Student: The target is a bacterial transcriptional regulator, possibly just one domain: MDAVLIAKERTSLSEDAFYEIVVWQVPSPVPGSGHRFKYRLALVVRGECVLRYDNERGKGDHRHIGEREEPFAFTTLEALLTAFERDMERMLA

The starting binder is a nanobody, numbered sequentially along its chain: QVQLVESGGGLVQAEGSLRLSCLVSGDFFFLYTMGWYRQAPGKQREFVARIPFVNMTNYADSVRGRFTISKDNSKKTLYLQMGSLQPEDTAVYYCRLSSARVYWGQGTQVTVSS

This is the structural model for those sequences.
Amino acid sequence: MDAVLIAKERTSLSEDAFYEIVVWQVPSPVPGSGHRFKYRLALVVRGECVLRYDNERGKGDHRHIGEREEPFAFTTLEALLTAFERDMERMLA
Amino acid sequence: QVQLVESGGGLVQAEGSLRLSCLVSGDFFFLYTMGWYRQAPGKQREFVARIPFVNMTNYADSVRGRFTISKDNSKKTLYLQMGSLQPEDTAVYYCRLSSARVYWGQGTQVTVSS
Repeated sequence: MDAVLIAKERTSLSEDAFYEIVVWQVPSPVPGSGHRFKYRLALVVRGECVLRYDNERGKGDHRHIGEREEPFAFTTLEALLTAFERDMERMLA
Repeated sequence: QVQLVESGGGLVQAEGSLRLSCLVSGDFFFLYTMGWYRQAPGKQREFVARIPFVNMTNYADSVRGRFTISKDNSKKTLYLQMGSLQPEDTAVYYCRLSSARVYWGQGTQVTVSS
């Protein structure tokens, strides 16, 4: 089974802010994660990435809030997107 | 893949209301940016309304205040509530979904008589 791109999208939230999401479903568990979704979710405000969720190779599920990087407990893809949306609301408030 | 099925179109009198539905197949409905477009005879297809995965709706100026886009994740259904309909709203209405690629429904006819 090959990797399948599920979503790739950029959406403007305001003149100064947009988010990008990329989600793949992969045939083997992502290194460092116990599941088969590879993702990058980012909020960009005034040209600066202020919020990111990703599980790139070797790091497992992580989130970056401003300058802080910390592990993120993945459960479902829907829960991931809900968490990202809530963090975006906080960052933009 | 993804399939889109519109329903709810029909003939309605001016100032009347209709609710269009778009049933979406697939596992990732909550993720998609979805919207409605319309095409009147002899005209180009035009944007009506859009809702991304966050609840940030956007409308064409010609329908703002009269139409409401919404979705129900549990039913995998996109809606367009159309009020204060005018003859100029007569068109085939299409559901559009954007994910890794763009999908269109087959359309549902809305006819508004004076």

How does it sit?

Tutor: It covers a largely hydrophobic patch of strands and helix. In CDR1, Phe28, Phe30 and Leu31 gather around target Leu77 and Leu81, while Thr33 hydrogen-bonds to target Glu9. In CDR2, Phe53 rests against target Tyr19, Ile21, Leu81 and Phe84. CDR3's Ala100 meets target Leu5. All structures and binding effects here are computed estimates that only experiments could confirm.

Student: Taking this as the parent sequence, does Leu31 to Gln gain or lose affinity?

Tutor: It is predicted to lose a great deal, and no reliable pose emerges. Leucine covers target Ala7 and Leu81, a nonpolar spot that probably suits an amide poorly.

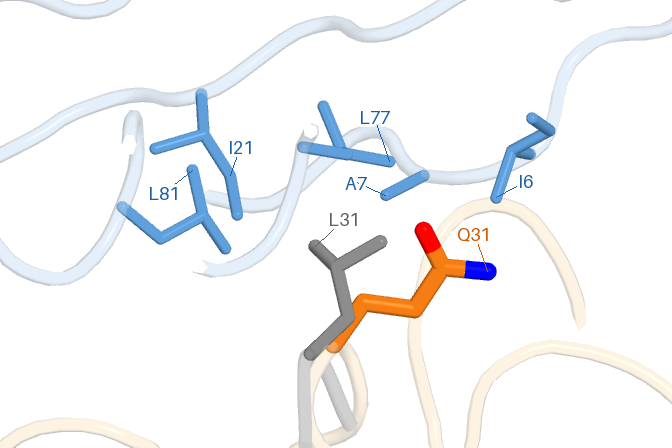
Leu31 to Gln, laid onto the earlier pose near target Ala7 and Leu81, with the old side chain gray, the new one orange and target residues blue. The close-ups each come from a single predicted structure, whose polar contacts are dashed; the discussion ignores those that don't recur across predictions.

Student: Estimate the effect of Phe53 to Trp with Ser99 to Tyr.

Tutor: It likely impairs binding severely, leaving the placement uncertain. Both side chains grow, one in the hydrophobic pocket and one beside target Ile6 to Lys8. Crowding at either is possible.

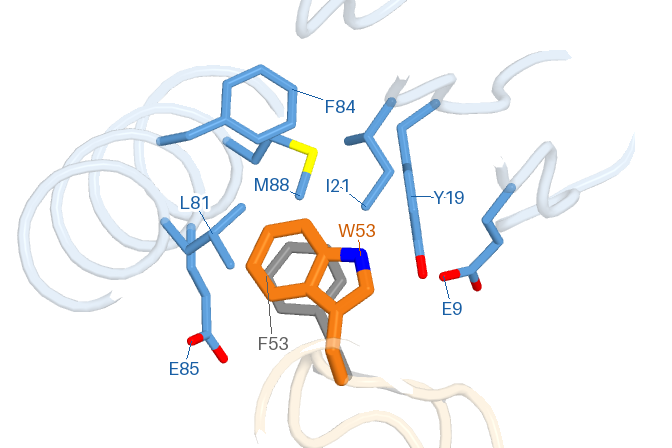
Phe53 to Trp among target Tyr19, Ile21, Leu81 and Phe84.

Student: Would Phe28 to His, Thr33 to Ile and Ser99 to Val strengthen binding?

Tutor: No, predicted binding weakens sharply, without a dependable pose. Histidine is more polar than the ring touching target Ile6, Phe37 and Leu77, and isoleucine cannot keep threonine's bond to Glu9. The effects are inseparable.

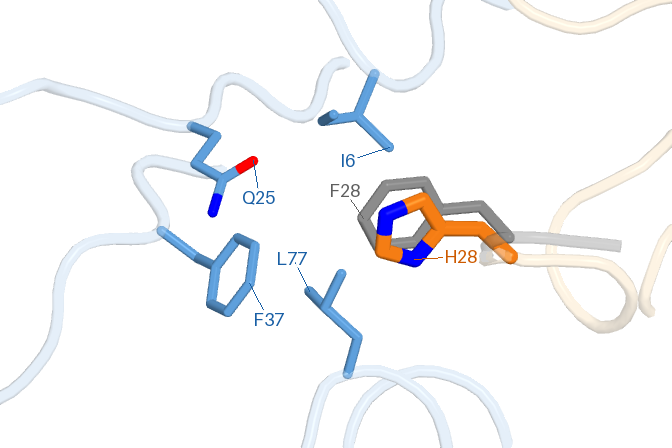
Phe28 to His near target Ile6, Phe37 and Leu77.

Student: Is Phe28 to Asn with Ala100 to Ile a gain or a loss?

Tutor: A large predicted loss, with no settled arrangement. Giving up the ring's hydrophobic contacts may be costly, but this pairing cannot tell us how isoleucine fares beside target Leu5.

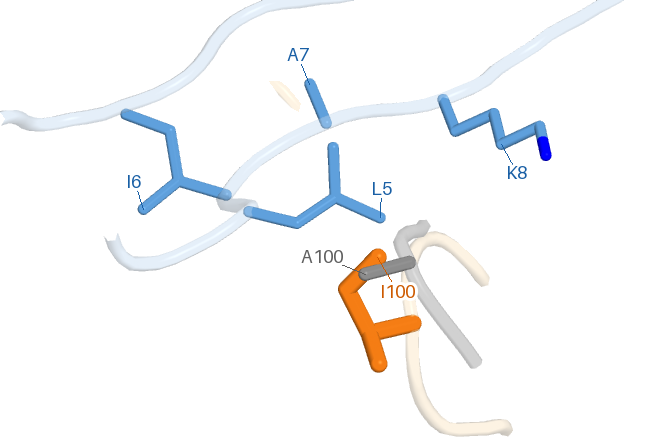
Ala100 to Ile beside target Leu5, Ile6, Ala7 and Lys8.

Student: How would you rate Phe30 to Asn with Phe53 to Tyr?

Tutor: They likely impair binding greatly, and the docking becomes unreliable. Both add polarity where phenylalanines lie against target Leu81, which could be unfavorable.

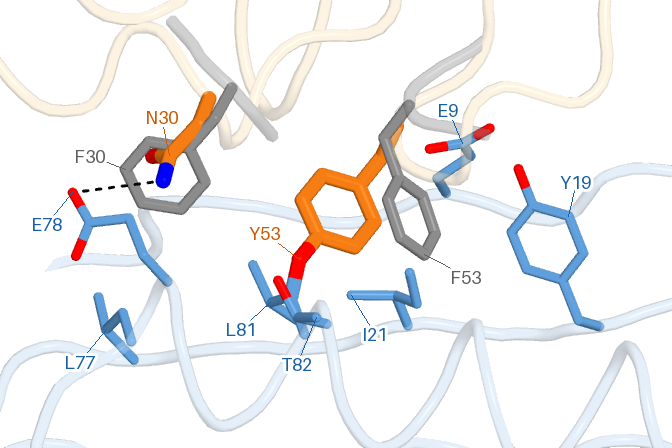
Phe30 to Asn and Phe53 to Tyr around target Ile21, Leu77 and Leu81.

Student: Would binding tighten with Phe30 to Ile, Phe53 to His and Ser98 to Tyr?

Tutor: No, it is expected to weaken. Ile30 misses target Leu77. His53 hydrogen-bonds to target Glu9 but gives up Tyr19 and Phe84, while Tyr98 only grazes target Lys8. The new bond apparently doesn't repay the lost packing.

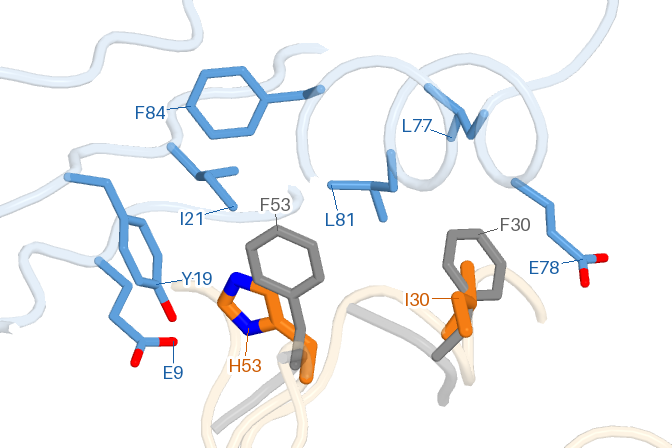
Phe30 to Ile and Phe53 to His near target Glu9, Tyr19, Leu77 and Phe84.

Student: Does affinity rise or fall with Phe30 to Leu, Phe53 to Tyr and Ser98 to Gly?

Tutor: It falls steeply in the prediction, with no trustworthy pose. Ser98 has no steady contact to lose, so suspicion rests on the two pocket-side replacements, without isolating either.

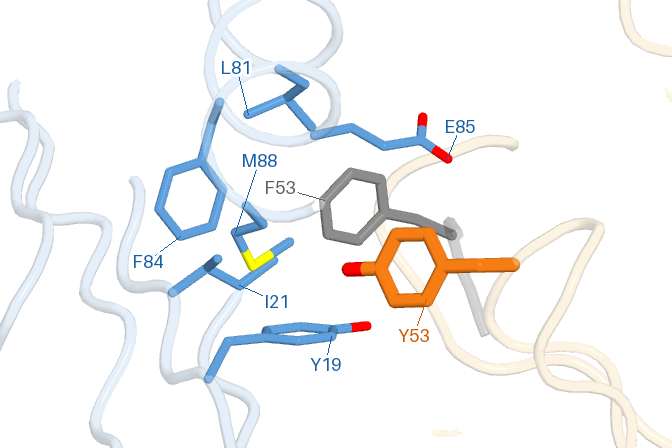
Phe53 to Tyr, laid onto the earlier pose among target Tyr19, Ile21, Leu81 and Phe84.

Student: What is your estimate for Phe28 to Tyr with Ala100 to Val?

Tutor: It likely maintains binding. Tyr28 trades packing on target Phe37 for a hydrogen bond to Gln25, and Val100 reaches target Ile6 and Ala7 as well as Leu5. With no net advantage, the parent sequence stays.

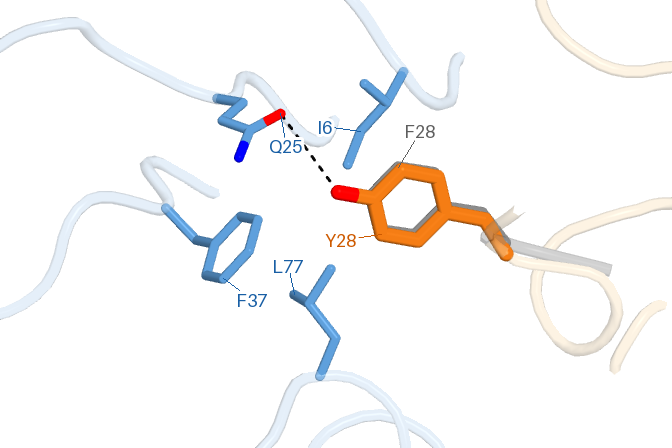
Phe28 to Tyr near target Ile6, Gln25, Phe37 and Leu77.

Student: With Pro52 to Leu and Ser98 to Asn, would binding get stronger?

Tutor: Yes, it is predicted to strengthen. Proline touches target Thr11, whereas leucine reaches the ring of Tyr19, a good nonpolar partner. Asn98 now meets target Glu9, as Thr33 does. Either could help, and both enter the parent sequence.

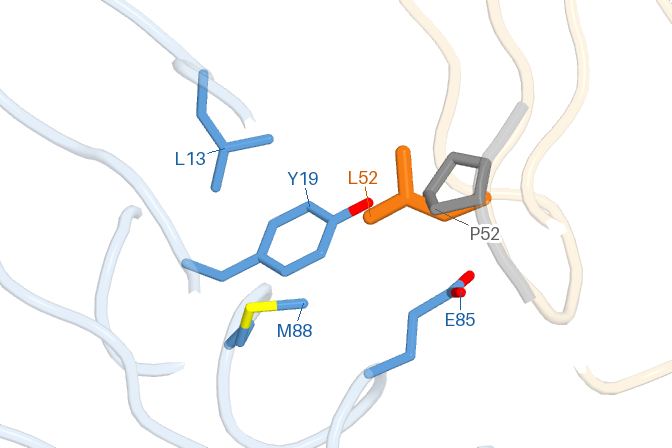
Pro52 to Leu near target Leu13 and Tyr19, with the old binder laid onto the new pose.

Student: Do Phe30 to Tyr, Leu31 to Glu and Thr33 to Ile gain or lose affinity?

Tutor: The model has them losing. Glu31 leaves leucine's hydrophobic partners and sits near target Glu78, where like charges probably repel. Tyr30 hardly reaches the target, Ile33 loses the bond to target Glu9, and the binder's Phe28 loses its packing.

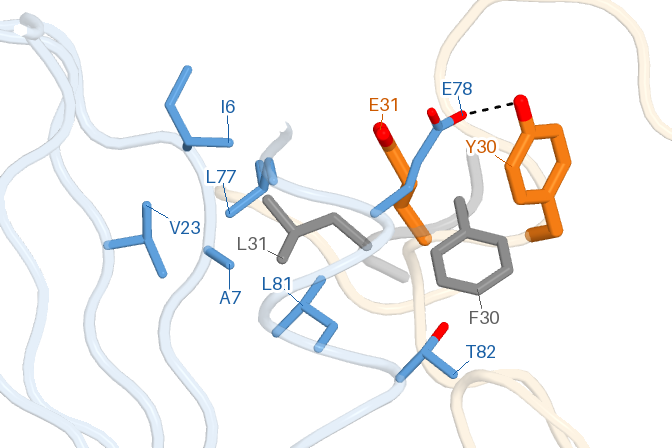
Leu31 to Glu and Phe30 to Tyr near target Leu77, Glu78 and Leu81.

Student: How do you judge Leu52 to Ala alone?

Tutor: It likely impairs binding. Alanine only brushes target Tyr19, and the binder's Phe53 loses a backbone bond to target Glu85. Leucine's reach seems to matter.

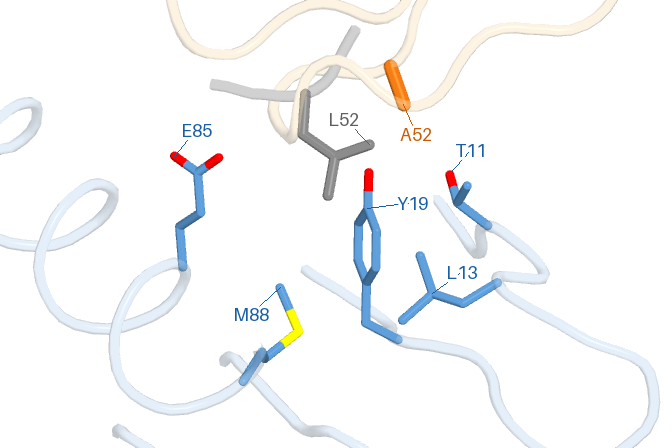
Leu52 to Ala beside target Tyr19 and Glu85.

Student: Would Phe30 to Leu with Leu52 to Phe bind more strongly?

Tutor: No, the computed binding is weaker. Phe52 adds target Leu13 to its Tyr19 contact, but Leu30 loses target Leu81. That loss may outweigh the gain, or the ring at 52 may fit less well.

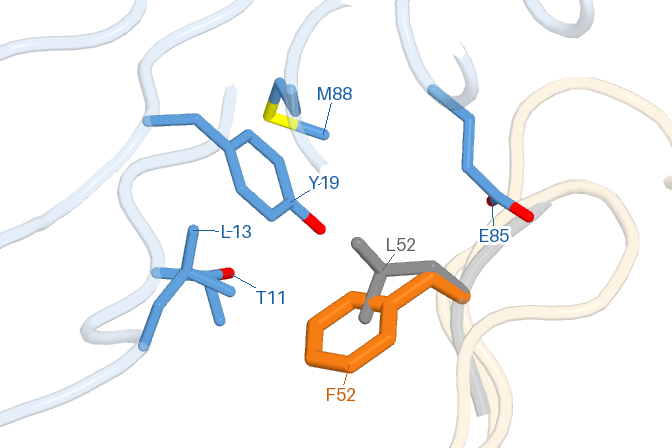
Leu52 to Phe near target Leu13 and Tyr19.

Student: Does Ala100 to Ser gain or lose?

Tutor: Neither, by prediction. Serine touches target Leu5 just as alanine does, and its hydroxyl finds no new partner. Alanine stays.

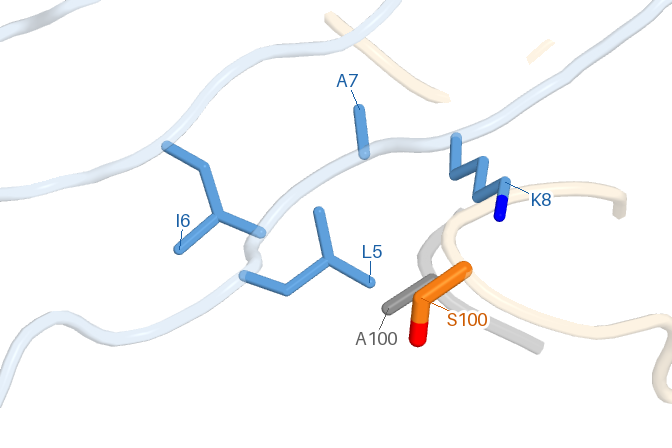
Ala100 to Ser beside target Leu5.

Student: And your estimate for Ala100 to Ile by itself?

Tutor: It likely improves binding. The larger hydrophobic side chain spans target Leu5 and Ile6, plausibly burying more of that strand, and it joins the parent sequence. Its earlier setback may therefore reflect Asn28 or the different background.

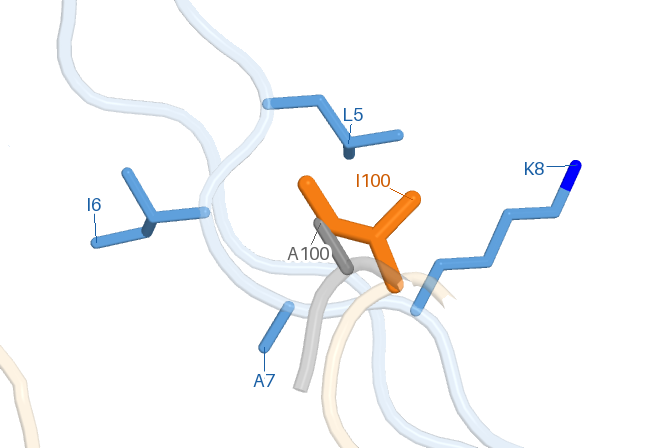
Ala100 to Ile against target Leu5 and Ile6.

Student: If the binder carries Thr33 to Lys and Phe53 to Ile, does binding strengthen?

Tutor: No, it is predicted to weaken greatly, even though Lys33 forms a salt bridge with target Glu9. Ile53 loses target Tyr19, and positions 53 and 54 both lose backbone bonds to target Glu85. The charge pair seemingly cannot compensate.

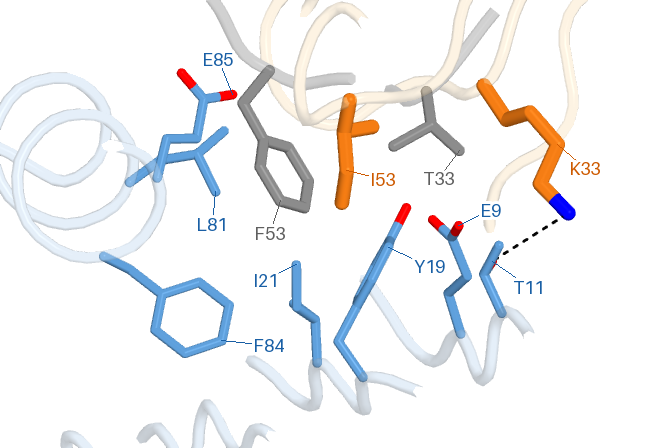
Thr33 to Lys and Phe53 to Ile near target Glu9, Tyr19 and Glu85.

Student: Do Phe28 to Tyr and Asn98 to Gly raise or lower affinity?

Tutor: They lower the predicted affinity. Tyr28 drops target Phe37, and Gly98 scarcely meets target Glu9. The binder's Ser99 trades its backbone pairing with target Lys8 for bonds to Glu9, while Ile100 leaves target Leu5. Glycine may loosen the loop, though it isn't isolated.

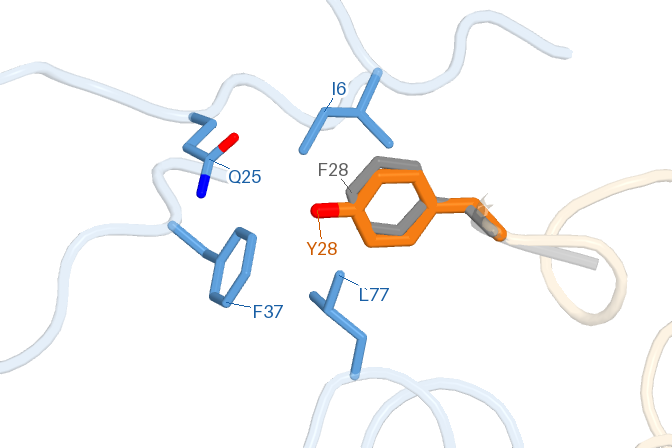
Phe28 to Tyr near target Ile6, Phe37 and Leu77.

Student: What do you expect from Phe53 to Trp, Val54 to Gly and Ser99 to Asn?

Tutor: They likely improve binding, and all three are kept. Trp53 adds target Phe84 to its contacts. Gly54 sheds valine's packing but retains the backbone bond to target Glu85, perhaps making room for tryptophan. Asn99 hydrogen-bonds to the backbone of target Ile6 and Lys8, and Ile100 pairs with Lys8's backbone, although Phe28 loses its contacts. Credit belongs to the combination.

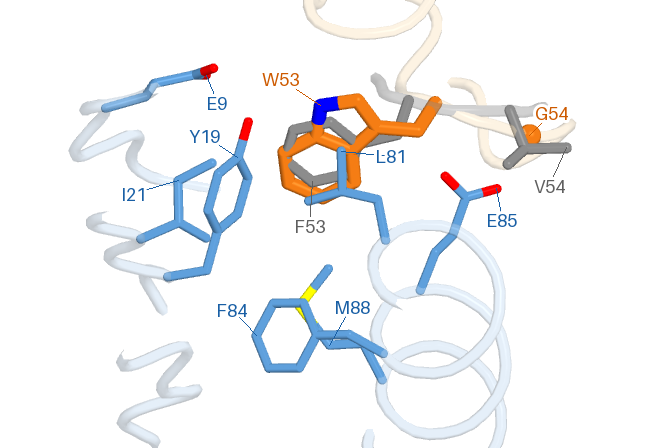
Phe53 to Trp and Val54 to Gly near target Tyr19, Phe84 and Glu85.

Student: Which design comes out best?

Tutor: This last one, predicted to bind far better than the start, with a confidently modelled interface: QVQLVESGGGLVQAEGSLRLSCLVSGDFFFLYTMGWYRQAPGKQREFVARILWGNMTNYADSVRGRFTISKDNSKKTLYLQMGSLQPEDTAVYYCRLNNIRVYWGQGTQVTVSS

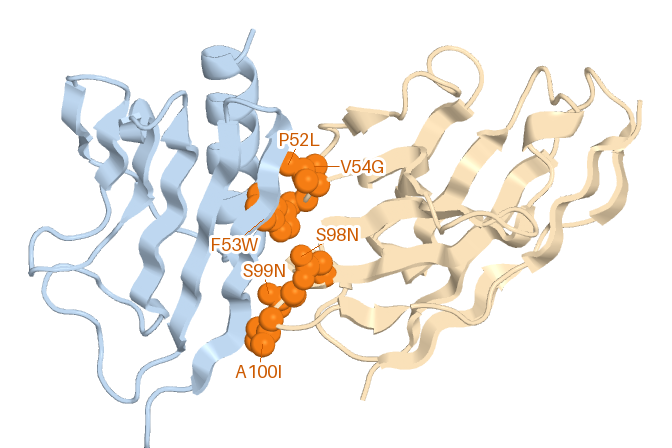
The final complex, with the target pale blue, the binder pale orange and side chains that differ from the start as orange spheres.

Student: So what does this target want from a binder?

Tutor: The predictions favor a large hydrophobic ring at binder position 53, filling the pocket of target Tyr19, Ile21, Leu81 and Phe84. Tryptophan succeeds there alongside Gly54 and Asn99. Leucine at 52 covers target Tyr19, while the backbone of 53 to 56 bonds to target Glu85. Along the target's strand, they favor isoleucine at 100 against Leu5 and Ile6, asparagine at 99 for backbone bonds, and the modest polar Thr33 and Asn98 beside Glu9. Phe30 is best kept against the target's helix.

They disfavor alanine at 52 and polar residues at 31, particularly an acid near target Glu78. Designs with Tyr, His or Ile at 53 also fare worse, though always with other replacements present. Avoid trading hydrophobic packing for a lone hydrogen bond or salt bridge, which never brings a predicted gain here.